Biochemist: A tryptophan on one of the helices of the EXLDI protein marks the site this nanobody faces.

The target sequence is MKYEEIKLNISNDKISNYKIFKGMKLYSEIFKSENEKKLINKRVFVTPKGNYVYYERTDINWNYWSDRTRYDSSFELSDIKHNIVFEVSTELTKFTKYLGEEVVKKIMFKEKNGEIVEVLDI

The starting nanobody is QVQLVESGGGLVQPGGSLRLSCAASGFNFNGFTSIWVRQAPGKGPEWIAYIFGSEVYYRDDSTKGRFTISRDNAKNTLYLQMTSLKPEDTALYYCARVSYDDDSKLYRGPGTQVTVSS

Predicted starting complex, target first:
Amino acid sequence: MKYEEIKLNISNDKISNYKIFKGMKLYSEIFKSENEKKLINKRVFVTPKGNYVYYERTDINWNYWSDRTRYDSSFELSDIKHNIVFEVSTELTKFTKYLGEEVVKKIMFKEKNGEIVEVLDI
Amino acid sequence: QVQLVESGGGLVQPGGSLRLSCAASGFNFNGFTSIWVRQAPGKGPEWIAYIFGSEVYYRDDSTKGRFTISRDNAKNTLYLQMTSLKPEDTALYYCARVSYDDDSKLYRGPGTQVTVSS
């Protein structure tokens, strides 16, 4: 297990803004929105002090855009609303509202196995 | 005024290399997604790579491993390093930036032509 500097970009066109902390990534996954126009990046980190960090951002699905700009005059980039979520909690279960119970359970299991493995290797 | 200006294109032989530059004014590249896109005559636009914050993403196609996107925040400039160029890489290359505050408008430059030919 290795903690490293994590720098999360929550900037917009007007203001550069970043969250910086020591952490280790526990989870990272990219989802497509229902209409496939957006990609939703979800990440979870843990800090040395035992805090959990949830980070989510909405990106444009550029494959959808590339495939559609020649053939679909109804597709407008303006229909895509961007979103960034940043939340810190001492409890992983606080992130169930973003990830669902199944994903949160997987994250808890991965973190536990890391702790158990370290004890066994002494 | 938002402006993007590409440079570094030209005529190059197969197997050659080029570095494209995209200089921005009127906004900051590190604020949101910045992307390289190419378009060959008679074809639709094809994204190559984009950068958001410190994270880099590449299209999983024939350019992967040959093209590298980077950004110099001090110069507010986006780069595309291209190597092992092939005739099928011939296209107009342009950079683009999506604005959060203007209904996700895509701002792009006029592009720089890359022609790969013997």

How do they meet?

Structural biologist: Every structure is computed, and every verdict on binding comes from prediction, not measurement. Numbering runs sequentially along each chain, without an antibody scheme. That tryptophan, target Trp62, lies against binder Ile35, Trp47, Tyr50 and Val98. CDR2 faces target Arg43 and Arg57, while CDR3 reaches target Asp13 and the stretch from Leu77 to His82. Each variant is made from the template, the best design so far.

Biochemist: What do F32S in CDR1 and Y57R in CDR2 do?

Structural biologist: Predicted affinity is about level, so the template stays. Binder Phe32 only grazes target Asp13, whereas serine hydrogen-bonds to it and, backbone to backbone, to Asn12. But binder Tyr57's hydrogen bond to target Arg57 gives way to two neighbouring positive charges. The pose shifts, and gains and losses may cancel.

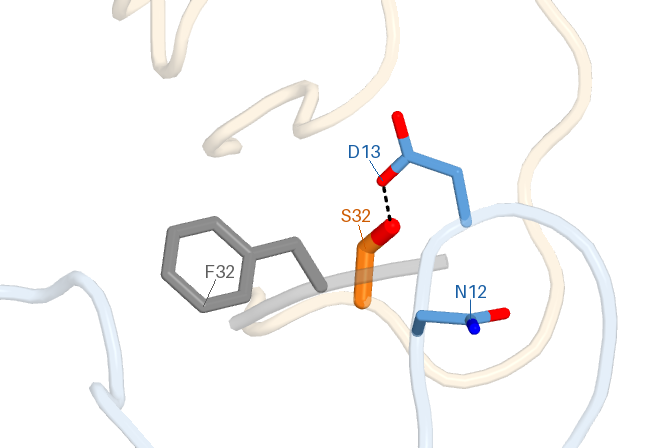
F32S by target Asn12 and Asp13, with the old side chain gray, the new orange and target residues blue. Each close-up shows one of several predicted models, with close polar atoms joined by dashes; only those that persist from model to model count as bonds in the text.

Biochemist: And R59K in CDR2 with K105F in CDR3?

Structural biologist: That variant comes out behind in the prediction. Binder Arg59 only brushes target Asn63 and Ser66, and Lys105 has no steady partner. The variant cannot be placed reliably, and these contacts don't explain why.

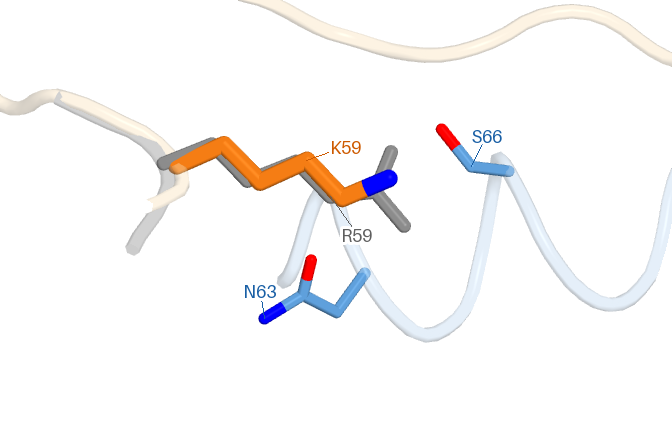
R59K beside target Asn63 and Ser66.

Biochemist: What about F52T and E55T, both in CDR2?

Structural biologist: They are expected to hurt. Binder Phe52 rests against target Arg57, and Glu55 forms salt bridges with target Arg43 and Arg57. The new pose is uncertain, but threonines supply neither a ring nor a negative charge, and either loss could matter.

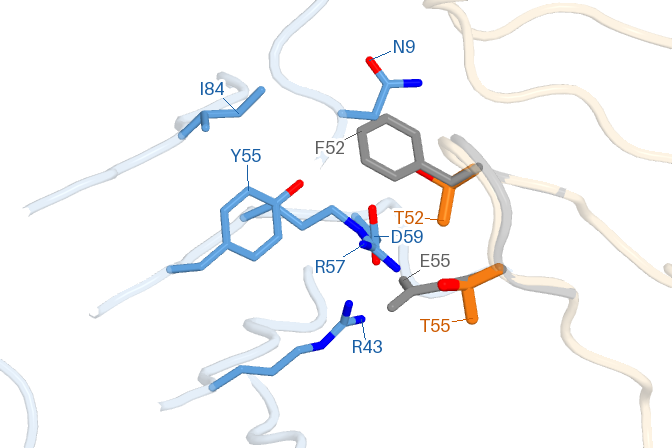
F52T and E55T near target Arg43 and Arg57.

Biochemist: And F52Y alone?

Structural biologist: Predicted affinity rises, making this the template. The ring keeps target Arg57 and also meets Asn9, Ser11 and His82. Binder Tyr52 hydrogen-bonds to His82 and the Ser11 backbone, while its own backbone bonds to Asn9. The added hydroxyl probably anchors the ring among these polar neighbours.

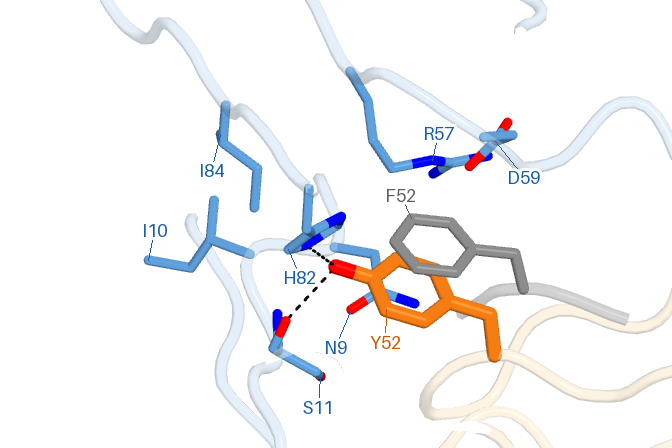
F52Y among target Asn9, Ser11, Arg57 and His82.

Biochemist: How does Y50I, also in CDR2, fare?

Structural biologist: It comes out far behind in the prediction. Binder Tyr50 lies against target Trp62, and with isoleucine no dependable pose emerges. A branched aliphatic group probably cannot replace the broad contact between aromatic rings.

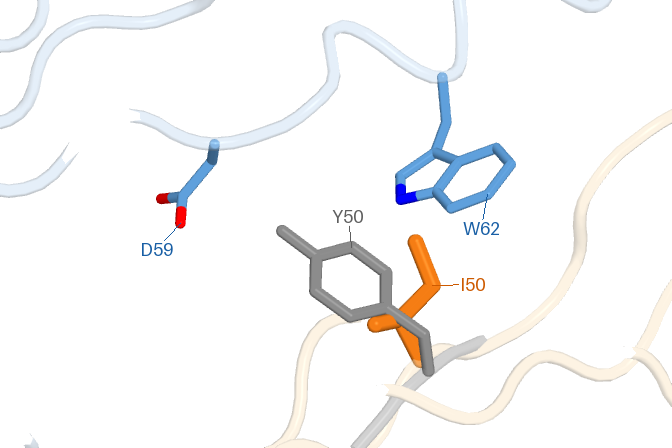
Y50I beside target Asp59 and Trp62.

Biochemist: What of Y52F with Y100F in CDR3?

Structural biologist: Predicted affinity falls. Binder Phe100 keeps the tyrosine's contacts with target Asp13, Ile60 and His82. Phe52 keeps its packing but loses the hydrogen bonds to target Ser11 and His82, and binder Ser104 leaves target Leu77. The missing hydroxyl at 52 is a plausible cause, though this pair doesn't isolate it.

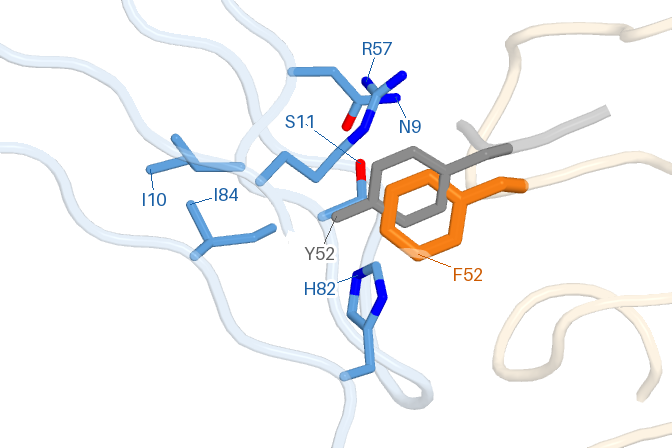
Y52F among target Asn9, Ser11, Arg57 and His82.

Biochemist: And D102E with S104T, both in CDR3?

Structural biologist: This variant comes out far ahead in the prediction and becomes the template. Like the serine, binder Thr104 touches target Leu77 and hydrogen-bonds to the Ile80 backbone. It gives up packing against Ile80 but adds a backbone-to-backbone bond with target Ser78. Binder residue 102 goes from grazing target Asp13 to grazing Lys81. Elsewhere, binder Gly31 gains a backbone bond to target Tyr18, and binder Leu106 gains contact with target Trp65. Threonine's branching may steady the loop, but the credit belongs to the pair.

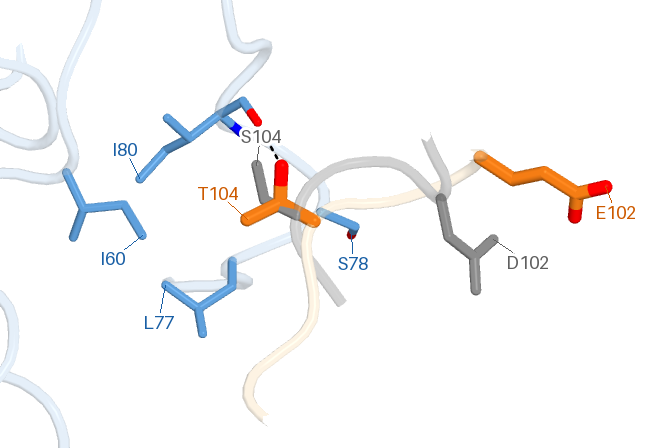
S104T and D102E with target Leu77, Ser78 and Ile80.

Biochemist: What happens with Y52D and G53I in CDR2?

Structural biologist: Predicted affinity falls sharply. Binder Asp52 makes a salt bridge with target Arg57, and Ile53 settles against target Asn9 and Tyr18, which glycine hardly reaches. However, the tyrosine's packing and His82 bond vanish, and binder Glu55 and Tyr57 both lose their links to target Arg57. The new salt bridge seems to displace existing interactions.

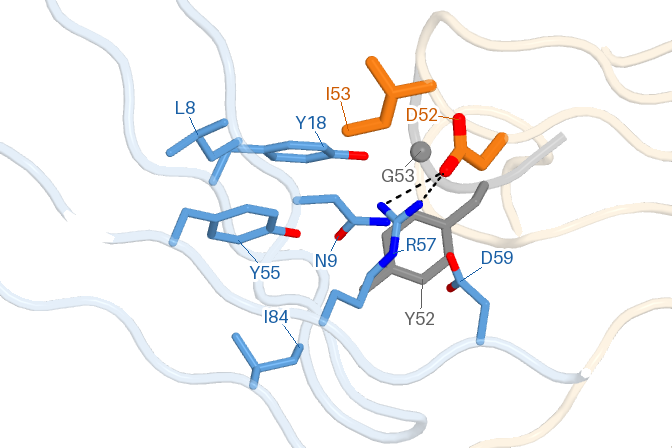
Y52D and G53I near target Asn9, Tyr18 and Arg57.

Biochemist: And G53H with Y57Q in that loop?

Structural biologist: They are expected to hurt badly. In the template, binder Gly53 skims target Asn9 and Tyr18, and binder Tyr57 hydrogen-bonds to target Arg43 and Arg57. With no trustworthy pose, I can only suggest that histidine crowds the loop or glutamine misses the arginines.

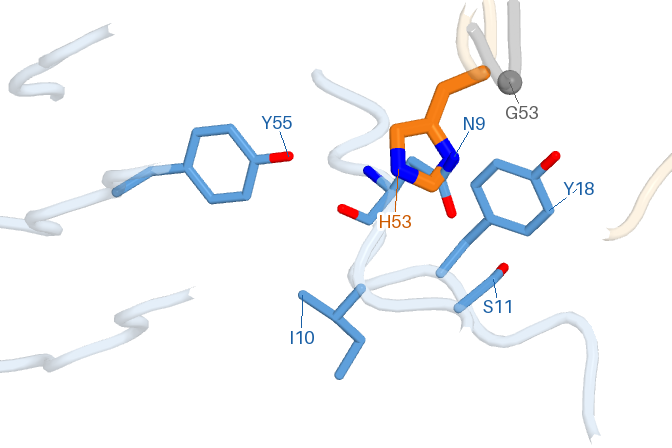
G53H beside target Asn9 and Tyr18.

Biochemist: What does S99E do in CDR3?

Structural biologist: It lands behind the template in the prediction. Binder Ser99 hydrogen-bonds to target Asp13. Glutamate replaces that bond with a negative charge beside the aspartate, which presumably repels it.

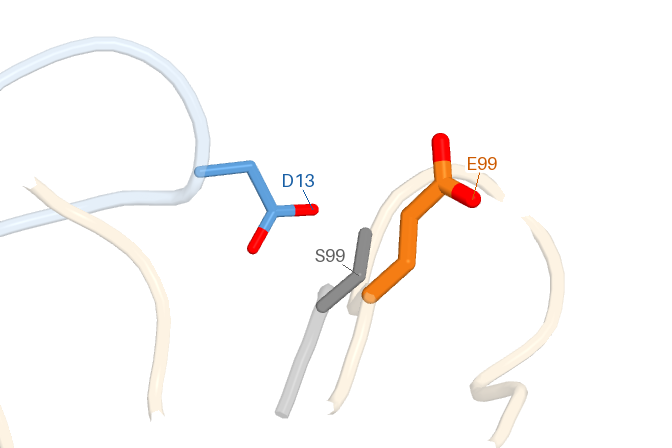
S99E next to target Asp13.

Biochemist: How about Y50L in CDR2?

Structural biologist: Predicted affinity falls steeply. The ring that meets target Trp62 is gone, and the binder has no clear placement. Since leucine fares like isoleucine, hydrophobicity alone appears insufficient here.

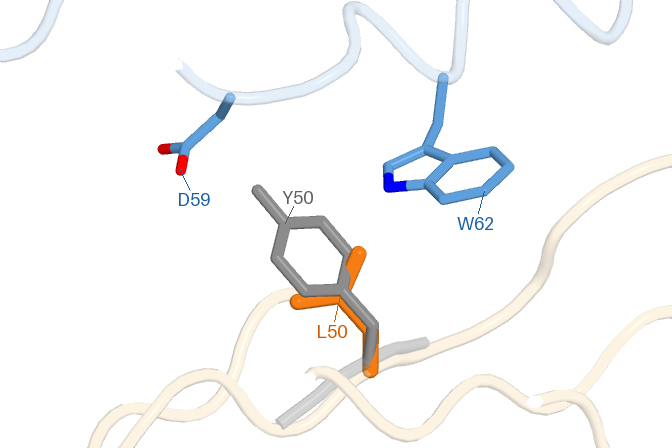
Y50L beside target Asp59 and Trp62.

Biochemist: And S99G?

Structural biologist: The prediction puts it far behind. Glycine lacks the hydroxyl that bonds to target Asp13, and the pose is unresolved. It adds no charge, so avoiding repulsion seems not to be enough: the hydrogen bond may matter, and glycine may also loosen CDR3.

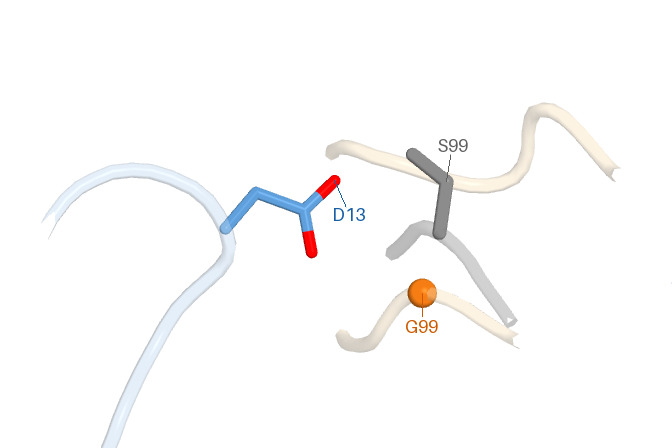
S99G next to target Asp13.

Biochemist: What about F32Y with Y52F?

Structural biologist: Together they are expected to hurt. Binder Tyr32 keeps the phenylalanine's contact with target Asp13 but loses Asn12. Binder Phe52 loses target His82, although it gains contact with Ser11 and a backbone bond to Asn9. Hydrogen bonds from binder Asn30 and Gly31 to target Tyr18 also go, as does binder Tyr57's to target Arg43, so the cost may be spread across both loops.

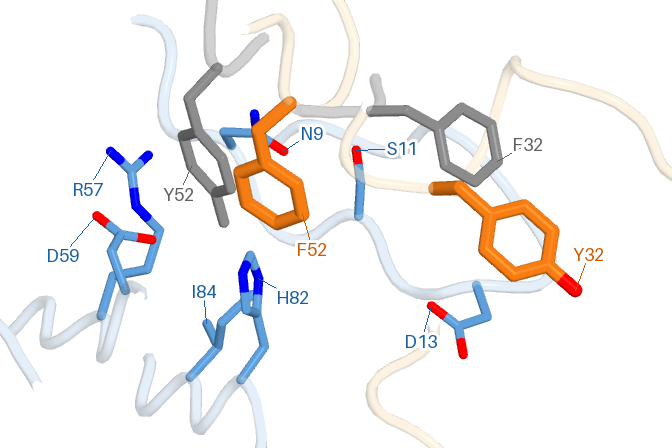
Y52F and F32Y with target Asn9, Asp13, Arg57 and His82.

Biochemist: And S99I with Y100K?

Structural biologist: There is a large fall in predicted affinity. In the template, both positions hydrogen-bond to target Asp13, Tyr100 through its backbone, and its ring leans on target His82. The variant's placement is doubtful, and losing either the serine hydroxyl or the ring could be responsible.

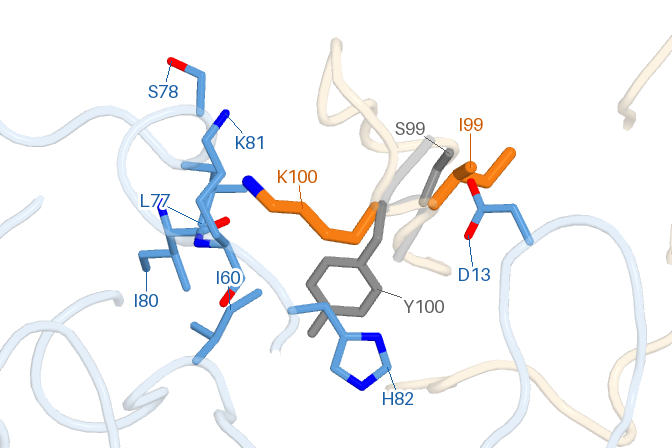
Y100K and S99I near target Asp13 and His82.

Biochemist: How do G31W in CDR1 and Y52N fare?

Structural biologist: They come out far behind in the prediction. Binder Gly31 makes backbone bonds to target Asn9 and Tyr18, where tryptophan may not fit. Asparagine probably cannot span target Asn9, Arg57 and His82 as Tyr52 does. There is no reliable pose to settle either point.

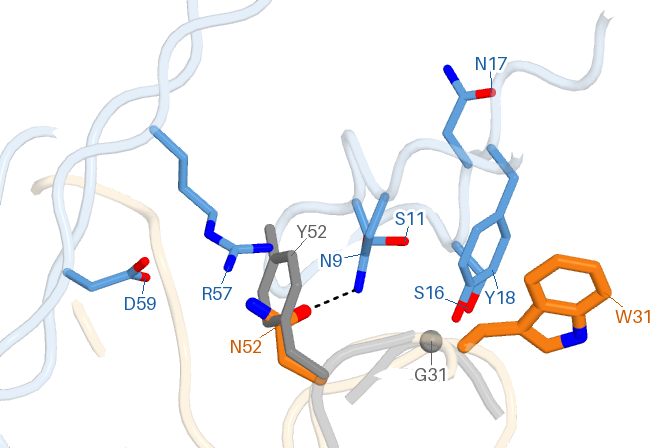
Y52N and G31W near target Asn9, Tyr18 and Arg57.

Biochemist: And F32Y with Y100E?

Structural biologist: These substitutions are expected to hurt greatly. Binder Phe32 and Tyr100 both contact target Asp13 in the template. Glutamate removes the ring beside target His82 and could bring negative charge near Asp13, but the pose is uncertain and the two effects cannot be separated.

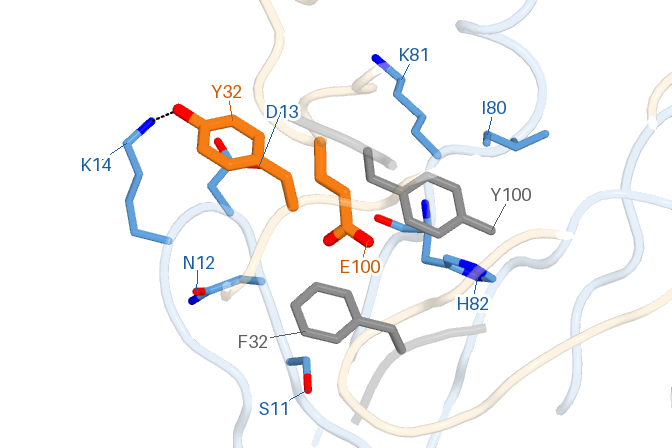
Y100E and F32Y near target Asn12, Asp13 and His82.

Biochemist: Which design is best overall?

Structural biologist: The template carrying F52Y, D102E and S104T. It comes out far ahead of the start in the prediction, with moderate confidence in its modelled interface.

Its sequence is QVQLVESGGGLVQPGGSLRLSCAASGFNFNGFTSIWVRQAPGKGPEWIAYIYGSEVYYRDDSTKGRFTISRDNAKNTLYLQMTSLKPEDTALYYCARVSYDEDTKLYRGPGTQVTVSS

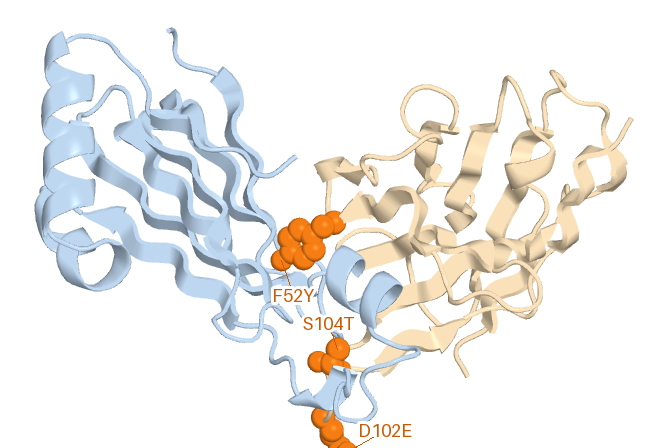
The final complex, with the target pale blue, the binder pale orange and side chains that differ from the start as orange spheres.

Biochemist: So what does this target want from a binder?

Structural biologist: The predictions favor an aromatic ring at binder position 50 against target Trp62, within a patch where binder Ile35, Val37, Pro45, Trp47, Val98 and Leu106 cover that tryptophan and Trp65. They favor tyrosine at 52, offering a ring to target Arg57 and a hydroxyl to His82, and a small hydrogen-bond donor, serine, at 99 for target Asp13.

With evidence only from paired substitutions, they also favor binder Glu55 and Tyr57 facing the target's arginines, a ring at 100, glycines at 31 and 53, and Glu102 together with Thr104, which lies along target Leu77 to Ile80. They disfavor aliphatic replacements at 50, negative charge or glycine at 99, and new contacts that come at the expense of the network around target Arg57.